Engineer: The target is a bacterial GIY-YIG nuclease family protein: MRRDRRSLIREFKETPRPAGVYRVHNTKNDRSLVGSSANLPGILNRHRFALENGSHLDKQLQADWNRHGAKAFEFEVLDELDLHDDPGFDPTDDLGVLRRMWTEKLVASGARLYKESFRGL

The starting binder is a nanobody, numbered sequentially along its chain: EVQLVESGGGLVQAGGFLRLSCELRGSTLSTRPMAWFRQAPGKEREFVAGMGRSTEYAEFVKGRFTISRDNAKSTVYLQMSSLKPEDTAIYFCARKLRKGPIGEAENFNYWGRGTQVTVSS

Analyst: All structures and binding changes here are computed predictions, not laboratory measurements.

Engineer: Is predicted binding lower or higher after Thr31Lys/Arg98Trp in the binder?

Analyst: Much lower. Originally, Thr31 in CDR1 hydrogen-bonds to target Asp86, while Arg98 in CDR3 forms a salt bridge with target Asp79 and rests against target Leu98. Tryptophan cannot keep that charge pair, but the variant has no reliable pose, and either mutation could be responsible.

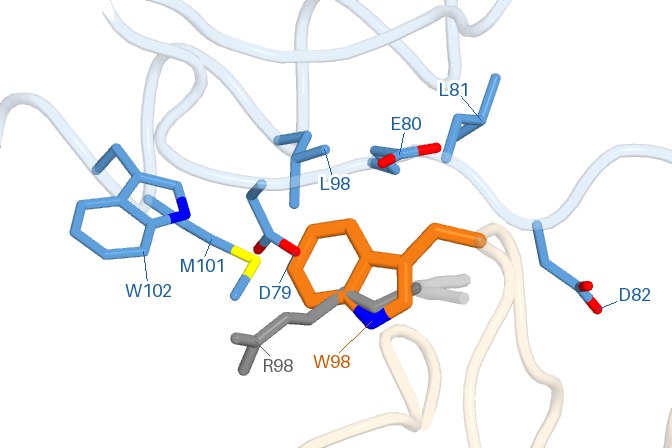
Arg98Trp overlaid on the earlier pose near target Asp79 and Leu98, with the old side chain gray, the new one orange and target residues blue. Each close-up shows one of several predicted models, with close polar atoms joined by dashes; some don't hold up in repeat predictions, and the text doesn't count them.

Engineer: Briefly, what does Leu97Arg do to predicted binding?

Analyst: Impairs it severely. Leu97 in CDR3 nestles against target Leu81, Asp94 and Leu98, and its backbone hydrogen-bonds to that of target Asp82. The variant cannot be placed with confidence, probably because this largely nonpolar patch accommodates a long, charged side chain poorly.

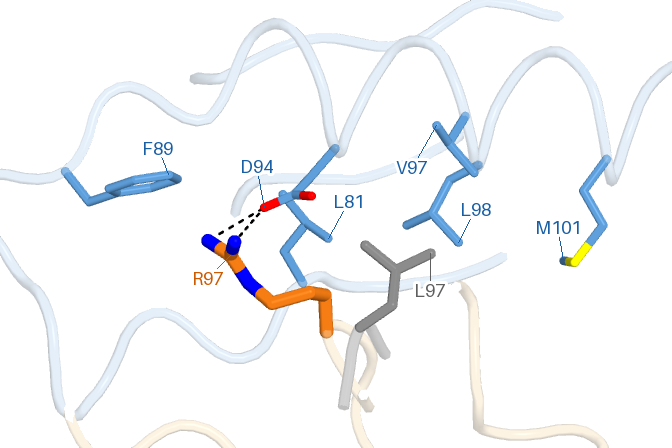
Leu97Arg among target Leu81, Asp94, Val97 and Leu98.

Engineer: Should Thr31Arg/Lys96His be considered a gain-of-binding variant?

Analyst: No, it loses much of its predicted binding, and its pose is uncertain. Lys96 in CDR3 forms a salt bridge with target Asp82, which a shorter, mostly neutral histidine would struggle to keep. Arginine may also disturb Thr31's hydrogen bonding to target Asp86; the effects cannot be separated.

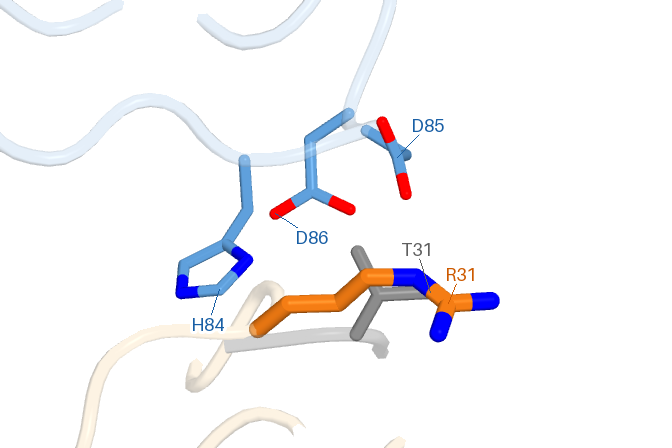
Thr31Arg beside target His84, Asp85 and Asp86.

Engineer: Does Leu97Tyr/Tyr110Trp raise, lower or preserve predicted binding?

Analyst: Lowers it. Tyr97 keeps the backbone bond but trades contact with target Leu98 for Val97. Further along CDR3, Tyr110's hydrogen bond to target Asp94 disappears, and tryptophan only grazes target Val97. Either change may outweigh the gains elsewhere, which include a salt bridge from binder Arg53 to target Asp85.

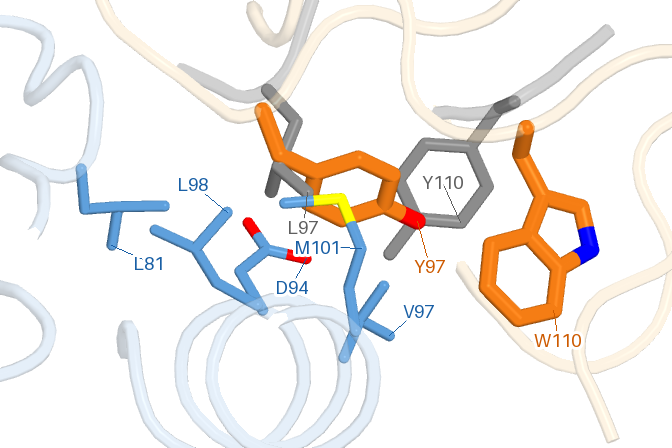
Leu97Tyr/Tyr110Trp near target Leu81, Asp94 and Val97.

Engineer: Is binding expected to be lower or higher after Thr31Asp/Lys99Ser?

Analyst: Far lower, with no dependable pose. Lys99 in CDR3 lies along target Glu80, making both a salt bridge and a backbone hydrogen bond. Serine gives up that charge and reach, while Asp31 would put an acid beside target Asp86. Both are plausible costs.

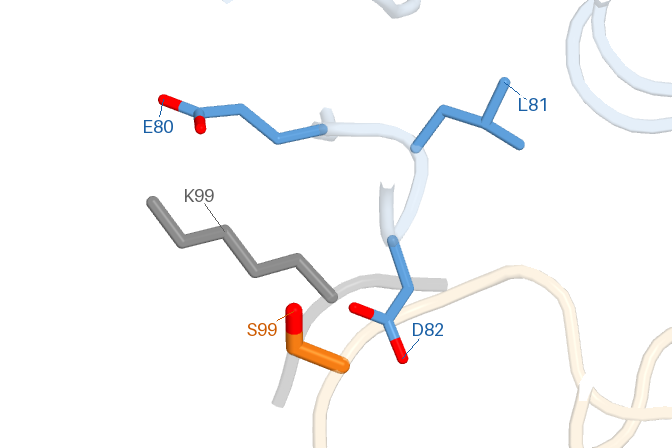
Lys99Ser beside target Glu80, Leu81 and Asp82.

Engineer: Briefly: Thr31Tyr and predicted binding?

Analyst: Essentially no effect, so the starting design remains the running best. Threonine's hydrogen bonds to target Asp86 give way to tyrosine packing against it, and binder Lys96 adds packing against target Asp82. Those hydrogen bonds appear replaceable.

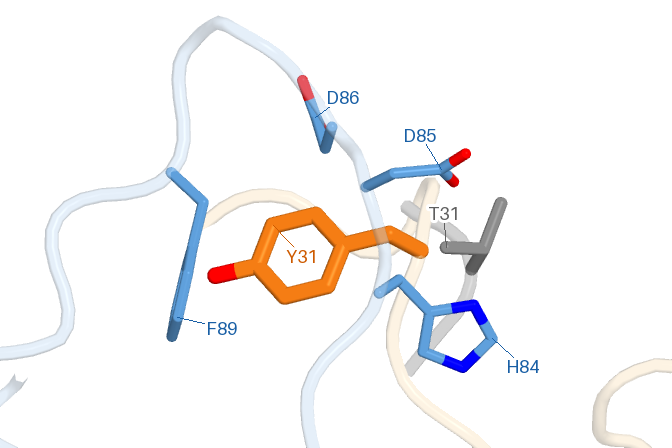
Thr31Tyr near target His84, Asp86 and Phe89.

Engineer: Does Arg32Ser/Arg98Leu count as a gain-of-binding variant?

Analyst: No, predicted binding falls sharply. Arg32 in CDR1 packs against and hydrogen-bonds to target His84, and pairs with target Asp94. Neither that salt bridge nor Arg98's to target Asp79 can survive these neutral replacements, though the variant's pose is unresolved and neither mutation can be singled out.

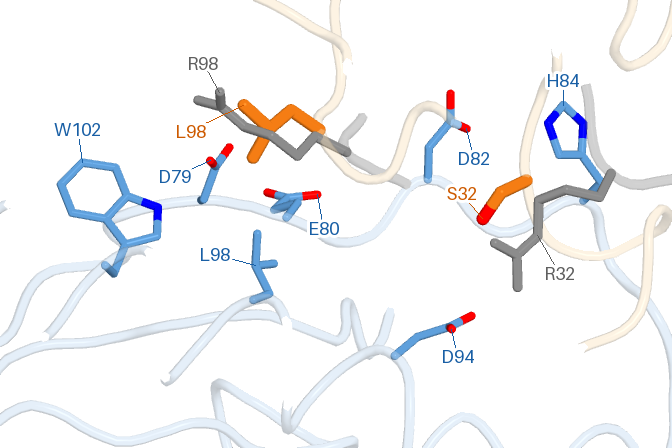
Arg32Ser/Arg98Leu with target Asp79, His84, Asp94 and Leu98.

Engineer: Indicate whether Lys99Val raises, lowers or preserves predicted binding.

Analyst: Lowers it, and leaves the pose in doubt. Valine could in principle keep the backbone bond to target Glu80, but not the salt bridge. This isolated mutation suggests that lysine's long, positive side chain matters.

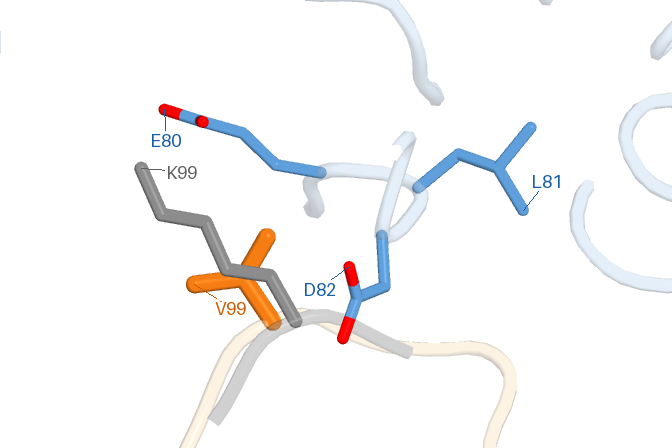
Lys99Val next to target Glu80 and Asp82.

Engineer: Is modelled binding lower or higher after Leu97Glu?

Analyst: Much lower, and no trustworthy pose emerges. Glutamate would bring a charge to where leucine meets target Leu81 and Leu98, and could repel target Asp94. With both charges faring badly, this position seems to need a nonpolar side chain.

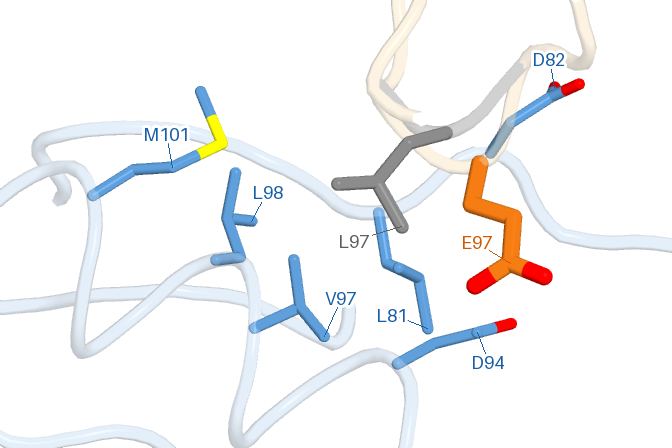
Leu97Glu overlaid on the earlier pose, among target Leu81, Asp94 and Leu98.

Engineer: In short, how does Arg53Tyr affect predicted binding?

Analyst: No real effect. Arg53 in CDR2 only brushes target Leu83, and tyrosine similarly skims target Leu83 and Asp85, so there seems little to lose or gain. The starting design is still the running best.

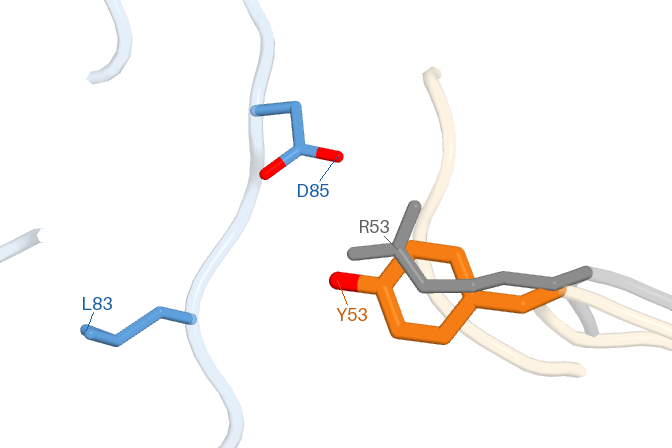
Arg53Tyr near target Leu83 and Asp85.

Engineer: Should Ser30Lys/Arg32Leu be considered a gain-of-binding variant?

Analyst: Yes, it gains predicted binding and becomes the running best. In CDR1, Lys30 lies against target Asp86, where serine made a hydrogen bond. Leu32 stays against target His84 but gives up arginine's hydrogen bond there and its salt bridge to target Asp94. Elsewhere, binder Arg53 gains a salt bridge to target Asp85, and binder Asn109 loses its packing against target Met101. Packing may be enough at position 32, but the credit belongs to the pair.

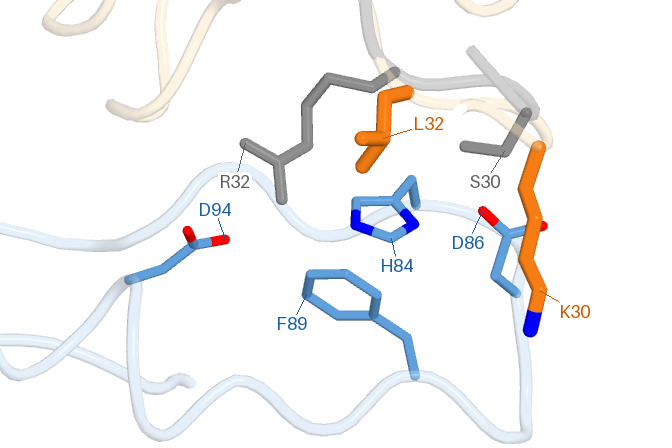
Ser30Lys/Arg32Leu with target His84, Asp86, Phe89 and Asp94.

Engineer: On that background, does Lys30Gly raise, lower or preserve predicted binding?

Analyst: Lowers it greatly. Lysine's packing against target Asp86 dwindles to glancing contact with Asp86 and Phe89. Binder Leu32 shifts from target His84 to Asp82 and Leu83, and binder Arg53 swaps its salt bridge for a hydrogen bond to target His84. Glycine's flexibility may let CDR1 rearrange unfavorably.

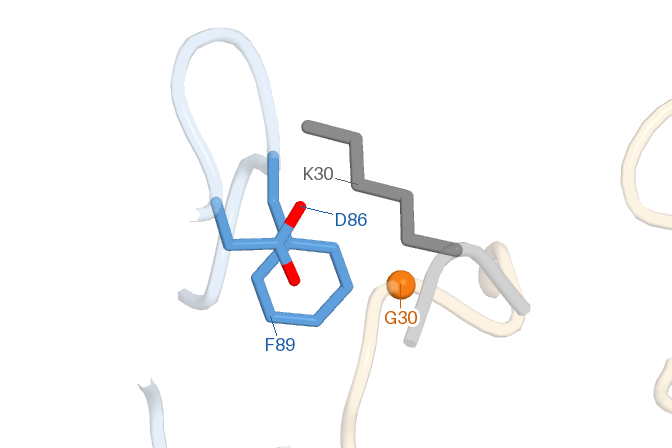
Lys30Gly near target Asp86 and Phe89, with the earlier binder overlaid on the new pose.

Engineer: Is predicted binding lower or higher after Leu97Ile?

Analyst: Neither; essentially the same. Like leucine in the running best, isoleucine meets target Leu81, Asp94, Val97 and Leu98 and keeps the backbone bond, as suits its similar size and chemistry. Binder Asn109 gains contact with target Val97, while binder Arg53 loses its salt bridge. Leucine stays.

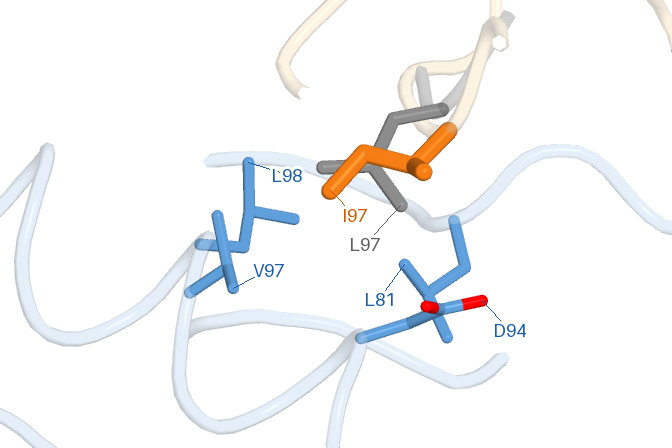
Leu97Ile among target Leu81, Asp94, Val97 and Leu98.

Engineer: Briefly: Pro33Leu and modelled binding?

Analyst: Impairs it. Pro33 in CDR1 hardly reaches target Asp82 and His84, whereas leucine presses against both. However, binder Lys30's packing and Thr31's backbone bond to target Asp86 are lost, as is binder Leu97's contact with target Val97. A bulky nonpolar group may be a poor partner for this polar spot.

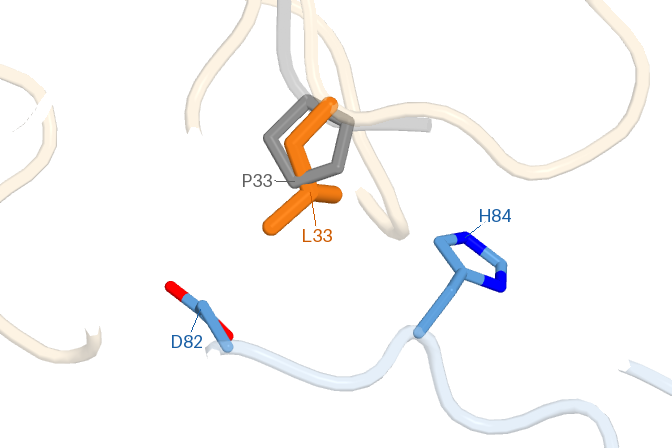
Pro33Leu beside target Asp82 and His84.

Engineer: Is Pro33Arg/Leu97Ile a gain-of-binding variant?

Analyst: No, the predicted effect is neutral, and neither mutation is kept. Arg33 turns proline's faint contact into packing and a salt bridge with target Asp82. Meanwhile, binder Thr31 lets go of target Asp86, and Ile97 lacks leucine's contact with target Leu81. The gains and losses may cancel.

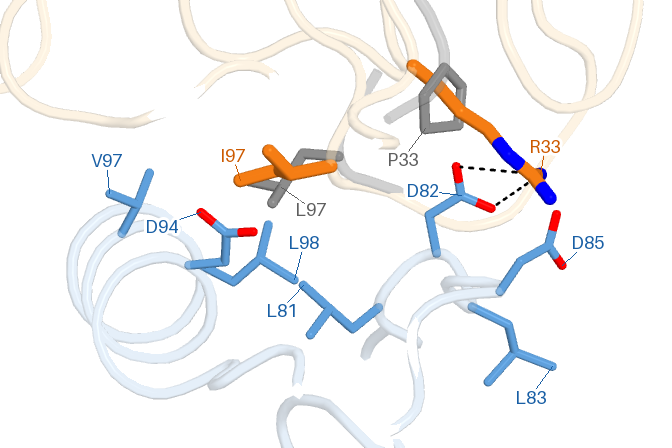
Pro33Arg/Leu97Ile with target Leu81, Asp82, Asp94 and Leu98.

Engineer: Indicate whether Leu97Phe raises, lowers or preserves predicted binding.

Analyst: Lowers it sharply. The backbone bond survives, but the ring sits against target Leu98 and Met101, abandoning Leu81, Asp94 and Val97. Binder Thr31 also loses target Asp86. Being nonpolar is apparently insufficient; the side chain probably needs leucine's approximate size too.

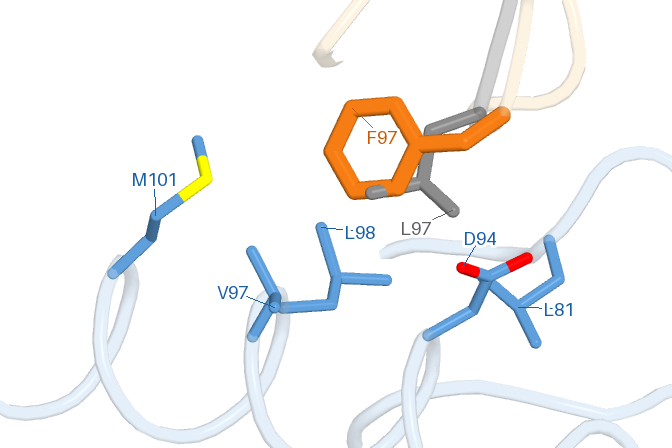
Leu97Phe near target Leu81, Leu98 and Met101.

Engineer: Is predicted binding lower or higher after Pro33Thr?

Analyst: Higher, so it joins Ser30Lys/Arg32Leu in the running best. Threonine hydrogen-bonds to target Asp82, which proline only grazed, and binder Lys96 adds packing there. Binder Lys30's packing and Thr31's hydrogen bonds to target Asp86 are lost, so similar losses alone are unlikely to explain Pro33Leu. A small hydrogen-bond donor seems to suit this spot better than leucine or arginine.

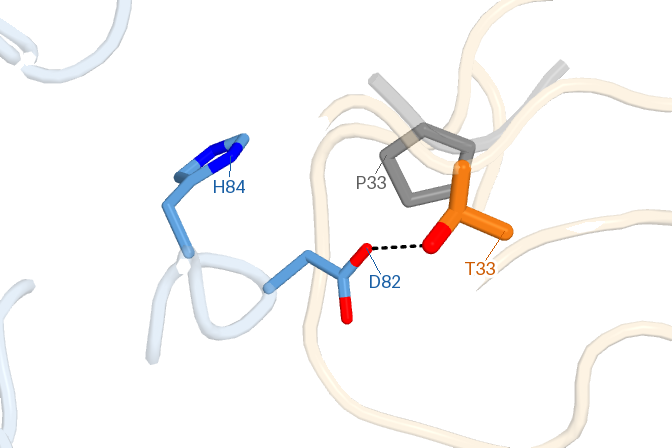
Pro33Thr beside target Asp82 and His84.

Engineer: Briefly, what does Ser27Glu/Lys30Ser do to predicted binding?

Analyst: Improves it, giving a new running best. Neither CDR1 position has a steady target contact beforehand. Now Glu27 lightly touches target Phe89, and the restored Ser30 hydrogen-bonds to and rests against target Asp86. Binder Thr31 exchanges packing for hydrogen bonds to the backbone of target Asp85 and Asp86. This polar network may explain the gain, though neither mutation is tried alone.

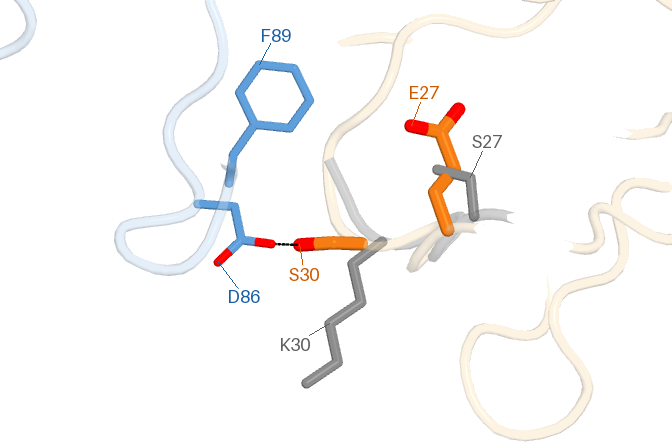
Ser27Glu/Lys30Ser near target Asp86 and Phe89.

Engineer: Which design is best overall?

Analyst: The one carrying Ser27Glu/Arg32Leu/Pro33Thr, with position 30 back to serine. Its predicted binding is far better than the starting design's, and its interface is modelled with confidence: EVQLVESGGGLVQAGGFLRLSCELRGETLSTLTMAWFRQAPGKEREFVAGMGRSTEYAEFVKGRFTISRDNAKSTVYLQMSSLKPEDTAIYFCARKLRKGPIGEAENFNYWGRGTQVTVSS

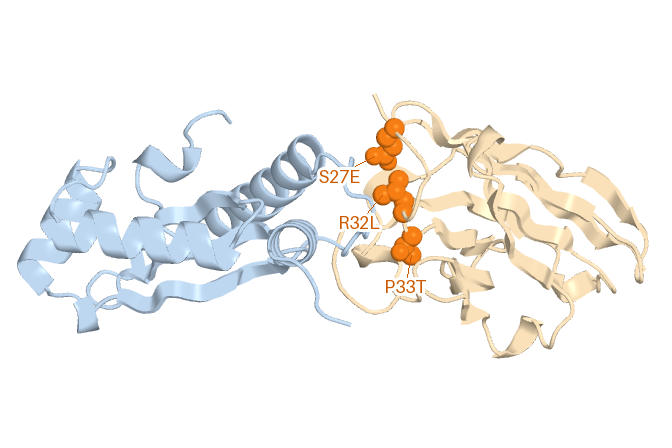
The whole final complex, with the target pale blue, the binder pale orange and the Ser27Glu/Arg32Leu/Pro33Thr side chains as orange spheres.

Engineer: What does this target want from a binder?

Analyst: The predictions favor a CDR3 with positive charges around a medium-sized aliphatic anchor. Binder Arg95, Lys96, Arg98 and Lys99 pair with target Asp94, Asp82, Asp79 and Glu80, respectively, though only Lys99 is probed alone. Leucine or isoleucine at binder position 97 fits the patch around target Leu81, and the backbones of positions 97 and 99 bond to those of target Asp82 and Glu80. Binder Tyr110 adds a hydrogen bond to target Asp94.

In CDR1, they favor small hydroxyl-bearing side chains: Ser30 and Thr31 at the target's Asp85–Asp86 stretch, and Thr33 at target Asp82. Binder Leu32 rests against target His84 and Phe89, although its own benefit, like Glu27's, is never isolated. Tyrosine is tolerated at binder positions 31 and 53.

The predictions argue against charged or aromatic residues at binder position 97, glycine at 30, leucine at 33, and stripping CDR3 of the positive charges that face the target's acids.